Side-chain replacements in a minibinder against a Vibrio DUF4144 family protein

Target sequence, possibly one domain of the full protein: MKTINKIIWPAVIHLSGDDELISVADEDALTPLLDWRYTEQDRLMDADGRCFVLTPELGFANHSISVNEASELVQKHTFNEGQVCVTKIFFNTIKDAWRAI

Starting minibinder, 85 residues: NLSSGTIAYFIMANAPILREHADEMPPEQRGFAEKVKFLPTPSEARDLAKEARERVKSSPEYRRSFEEMMRRVKELAEERKRAAQ

The site combines nonpolar side chains with several acidic ones. Binder helix 1 lays A8 on target strand residue I22, Y9 on target helix residues A29 and L33, and M12 on target L33, W36 and Y38. Target W36, a loop residue, also meets L39 from a binder loop and P42 and A45 from binder helix 3. Among the polar contacts, binder S4 hydrogen-bonds to target E20 and E81, while binder R46 and R53 form salt bridges with target D18 and E81, respectively.

All structures and outcomes here come from model predictions, not from experiments. Each replacement is made in the binder and judged against the working design, the best one up to that point.

1. M12F weakens predicted binding. In helix 1, the phenylalanine keeps methionine's packing against target L33 and W36 and the backbone hydrogen bond to W36, but exchanges target Y38 for I22. Binder I11 gains contact with target W36, while binder S4 and R53 lose their bonds to target E81. The rigid ring may shift the helix at the expense of those polar contacts. M12 stays.

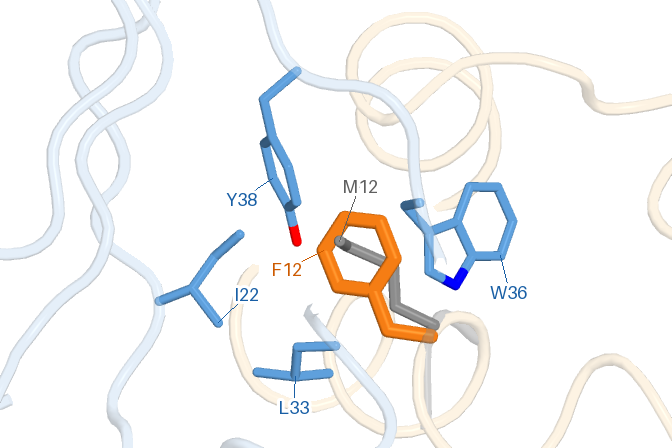
M12F beside target I22, L33, W36 and Y38, with the old side chain gray, the new one orange and target residues blue. These views use one predicted model apiece and draw its polar contacts as dashes; the text follows the consensus of the predictions, so the two can differ.

2. With A45H, predicted binding is weaker. The alanine in helix 3 rests against target W36, and the histidine design cannot be placed reliably on the target. A likely reading is that the space beside the tryptophan accepts a methyl group more readily than a polar ring.

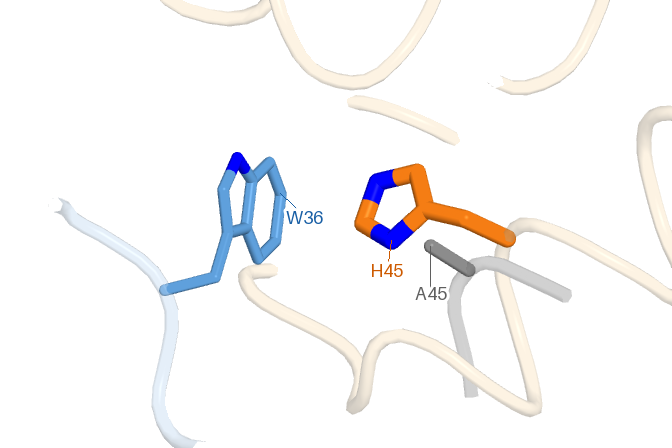
A45H shown with target W36.

3. A8N leaves predicted binding about the same. Asparagine lies against target I22 just as alanine does, and its helix 1 neighbor Y9 gains a hydrogen bond to the backbone of target A29. A modest polar side chain seems to fit without bringing a net benefit, so the working design keeps A8.

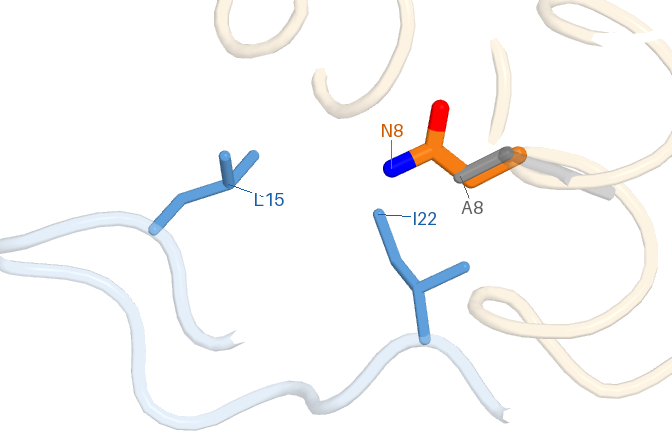
A8N with target L15 and I22.

4. A8Y makes predicted binding much weaker. Where alanine sits on target I22, tyrosine yields no dependable model of the complex. Since asparagine is tolerated here, size is a more plausible cause than polarity: a large ring could hold helix 1 away from the target strand.

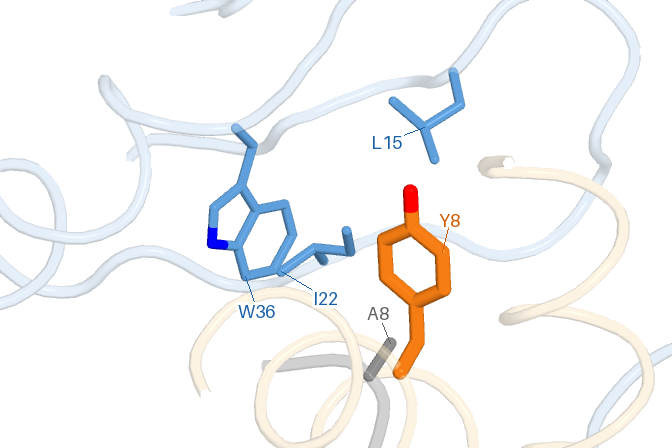
A8Y among target L15, I22 and W36.

5. Predicted binding is far weaker for L39V. The loop leucine contacts target W36, whereas the valine design's position on the target is uncertain. Both residues are nonpolar, but valine is shorter and branches nearer the backbone, so it may fail to reach the tryptophan or may reshape the loop.

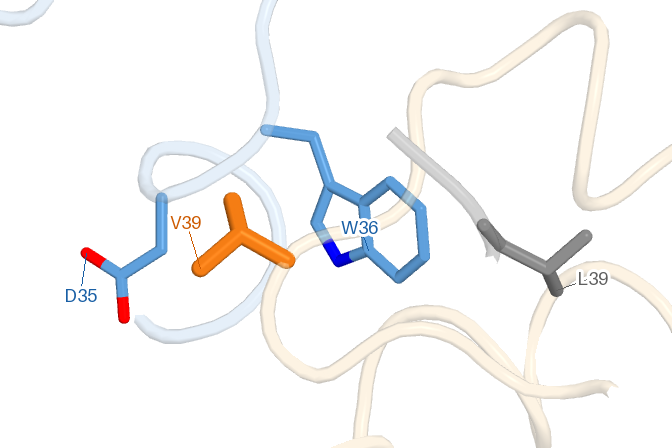
L39V laid onto the earlier design's pose, with target D35 and W36.

6. S43F makes little difference to predicted binding. Serine in helix 3 only grazes target L15, and phenylalanine only grazes target L15 and S16. The position apparently lies at the rim, where an added ring finds little surface to cover. The replacement is not kept.

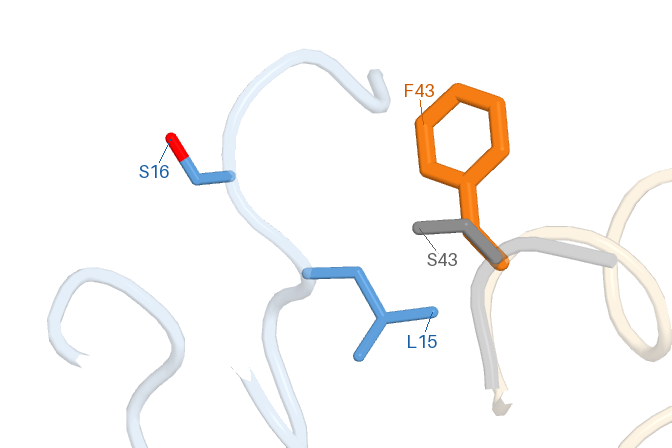
S43F near target L15 and S16.

7. P42E gives much weaker predicted binding. This helix 3 proline nestles against target L15, W36, R37 and Y38, and no trustworthy arrangement emerges with glutamate. Although an arginine is nearby, the surroundings are largely nonpolar, and burying a longer, charged side chain there is probably costly.

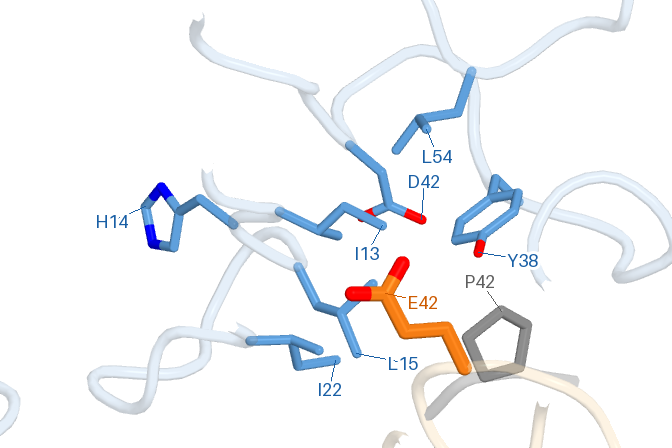
P42E laid onto the earlier design's pose, with target I13, H14, L15, I22, Y38, D42 and L54.

8. The A45R design is predicted to bind more weakly. Its placement is too uncertain to show what becomes of the alanine's contact with target W36. Arginine is more flexible than histidine, but both are much larger and more polar than alanine, which suggests a tight, nonpolar space.

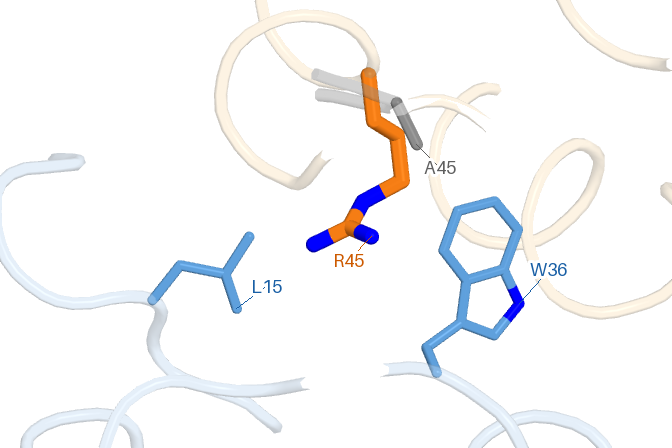
A45R laid onto the earlier design's pose, with target L15 and W36.

9. After T41R, predicted binding is essentially unchanged. Either residue at this loop position makes only glancing contact with target W36 and R37. The new positive charge can presumably point into solvent and avoid the target arginine. T41 is retained.

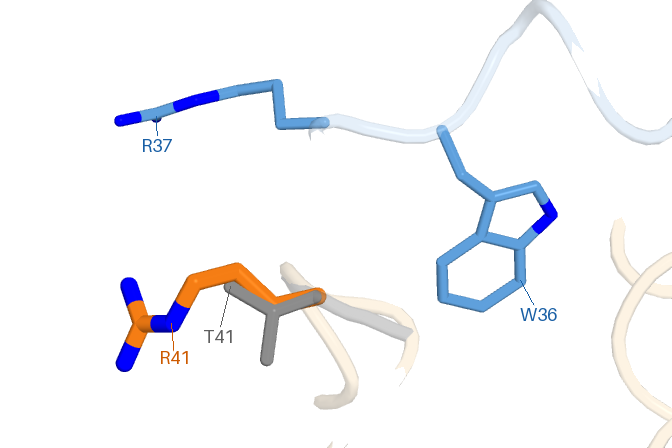
T41R beside target W36 and R37.

10. R19E has no appreciable effect on predicted binding. The helix 1 arginine brushes target W36, and glutamate makes no consistent contact with the target. Tolerance of a charge reversal suggests that this position contributes little to the interface. The starting sequence remains the working design.

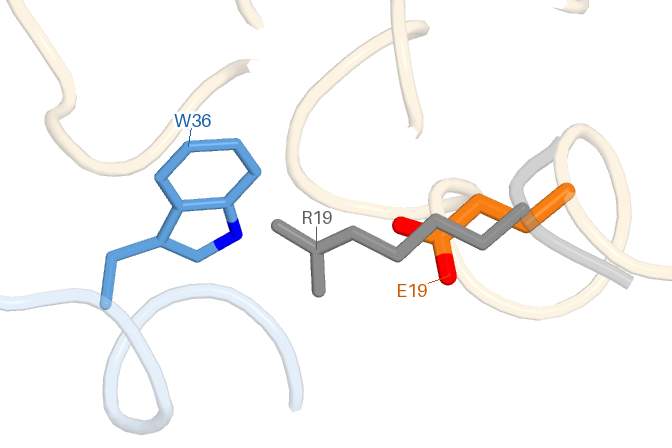
R19E shown with target W36.

11. P42A makes predicted binding much stronger. Alanine keeps the packing against target L15 and Y38, gives up proline's packing against W36 and R37, and forms a backbone-to-backbone hydrogen bond with target R37. Binder P40 gains its own backbone bond and packing with that arginine, and binder I11 meets target W36. Binder S4 loses its bond to target E81, and binder K50 its contact with target E20. Unlike proline, alanine has a backbone NH to donate, and this, with its small size, probably lets the two backbones pair. P42A enters the working design.

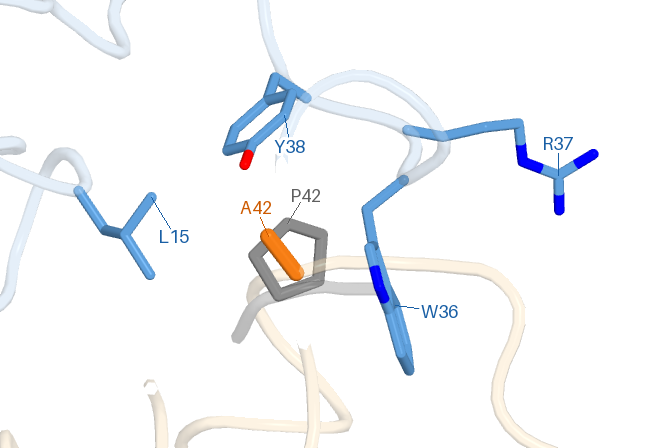
P42A among target L15, W36, R37 and Y38.

12. Adding A13D weakens predicted binding. Alanine in helix 1 lightly touches target P32 and L33, while aspartate lightly touches only P32. Such marginal contacts do not explain the result, though a charge may be unwelcome beside this nonpolar patch.

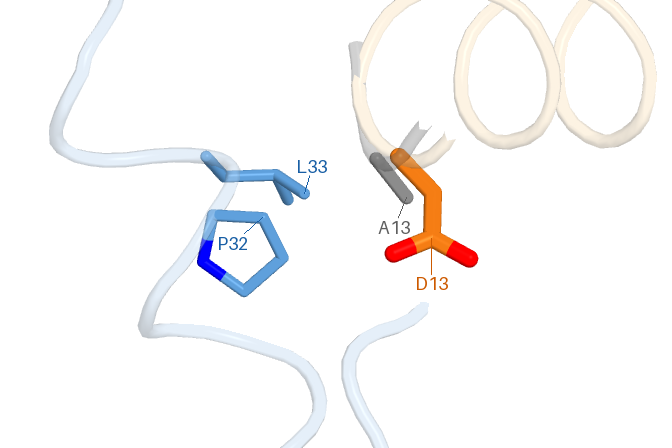
A13D near target P32 and L33.

13. With M12V, predicted binding becomes far weaker. Methionine spans target L33, W36 and Y38, but the valine design has no reliably modelled position. Valine is probably too short to bridge those residues, and it is less favorable in a helix. Together with M12F, this points to a need for both length and flexibility.

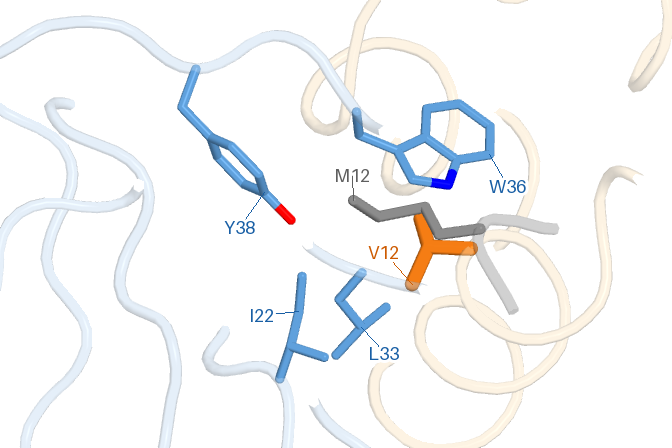
M12V with target I22, L33, W36 and Y38.

14. G5V leads to weaker predicted binding. Glycine in helix 1 skims target E20, L21 and I22. Valine presses against target I22, S23 and H77, but binder Y9 loses contact with target I22. The added side chain may act as a wedge, making contacts of its own while lifting a neighbor away.

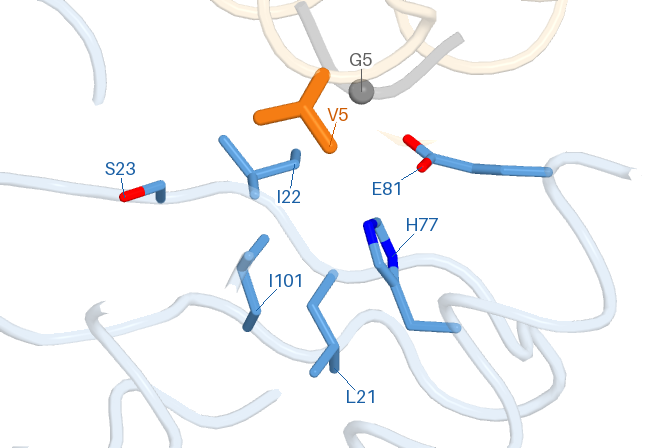
G5V with target L21, I22, S23, H77, E81 and I101.

15. A45R, now made in the design carrying P42A, gives much weaker predicted binding. Alanine still lies against target W36 in the working design, and arginine again leaves the complex poorly defined. The change at binder position 42 does not appear to open any room one helical turn away.

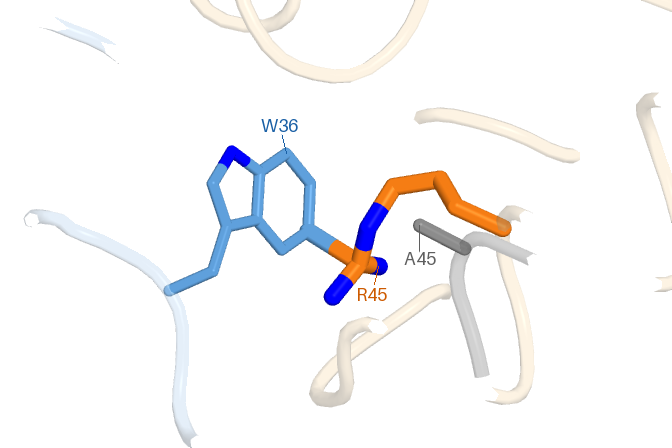
A45R beside target W36.

16. Predicted binding is much weaker with A42I. Isoleucine keeps the contacts with target L15 and Y38 and adds W36, but the backbone hydrogen bond to target R37 disappears. So do binder P40's bond to that arginine and the packing of binder P40 and T41 against it. Isoleucine has a backbone NH too, so its branched bulk is the likely obstacle to pairing. A42 stays.

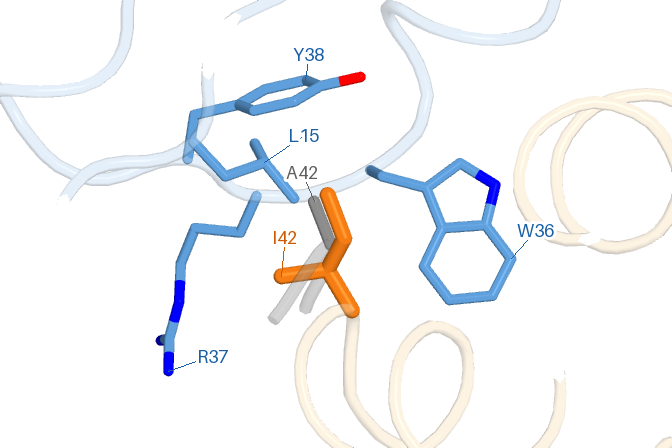
A42I among target L15, W36, R37 and Y38.

17. P40K strengthens predicted binding. In the loop, lysine preserves proline's backbone hydrogen bond and packing with target R37, although it brings two positive charges close together. Binder S4 regains its backbone bond to target E81, and binder I11 loses contact with target W36. The local contacts do not explain the gain; perhaps a less constrained loop lets the binder settle more comfortably. P40K is carried forward alongside P42A.

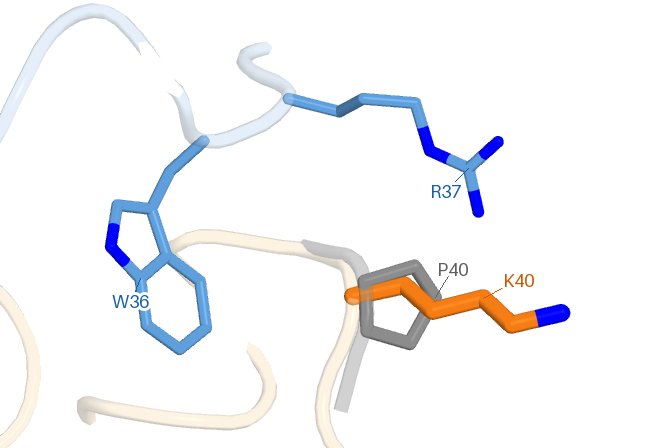
P40K beside target W36 and R37.

18. The G5F design is predicted to bind far more weakly. Glycine makes only faint contact with target E20, L21, I22 and E81, whereas phenylalanine lies against target I22, S23 and H77. Binder Y9 gains a hydrogen bond to the backbone of target A29, but binder A8 and Y9 both leave target I22, and binder S3 leaves target E81. As with valine, added bulk seems to displace helix 1, and G5 is retained.

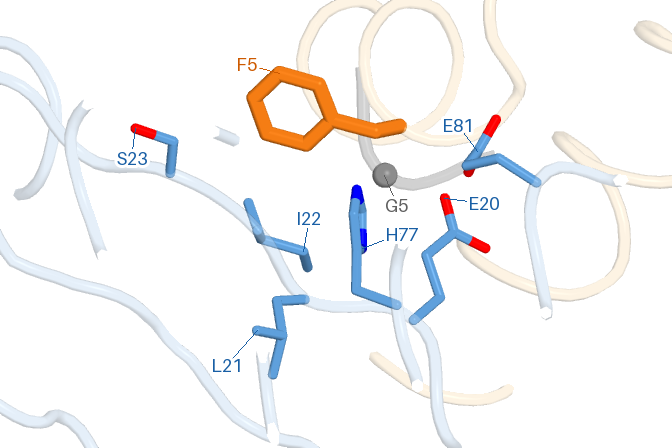
G5F with target E20, L21, I22, S23, H77 and E81.

The best design overall is P40K/P42A. Its predicted binding is much stronger than that of the starting design, and its interface is modelled with confidence.

Final sequence: NLSSGTIAYFIMANAPILREHADEMPPEQRGFAEKVKFLKTASEARDLAKEARERVKSSPEYRRSFEEMMRRVKELAEERKRAAQ

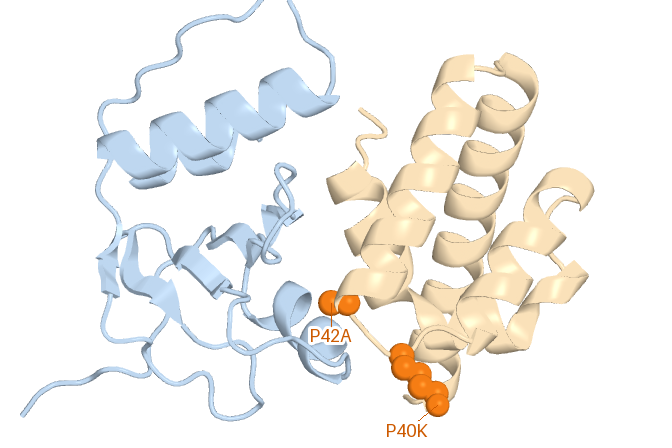
The whole final complex, with the target pale blue, the binder pale orange and the side chains changed by P40K/P42A as orange spheres.

For this target, the predictions favor a binder that pairs its backbone with target R37 through positions 40 and 42. Position 42 does best with alanine, which is small, offers a backbone NH and still covers target L15 and Y38; proline, isoleucine and glutamate all fare much worse. Lysine is preferred to proline at position 40, though nothing shows that its charge is the reason.

Around target W36, the predictions favor nonpolar side chains of the right reach: a long, flexible methionine at binder position 12, leucine rather than valine at 39, and alanine rather than histidine or arginine at 45. Near target I22, they favor glycine at binder position 5 and a small residue at 8, with Y9 lying across target I22, A29 and L33. The final model also meets target D18 with binder R46 and K50, target E20 with binder S4, and target E81 with binder S4 and R53, although no replacement tests these directly.

The changes to avoid are large side chains at binder positions 5, 8, 42 and 45, shorter branched ones at 12 and 39, phenylalanine at 12, and acidic residues at 13 and 42. The replacements tried at peripheral positions 19, 41 and 43 leave predicted binding about where it is.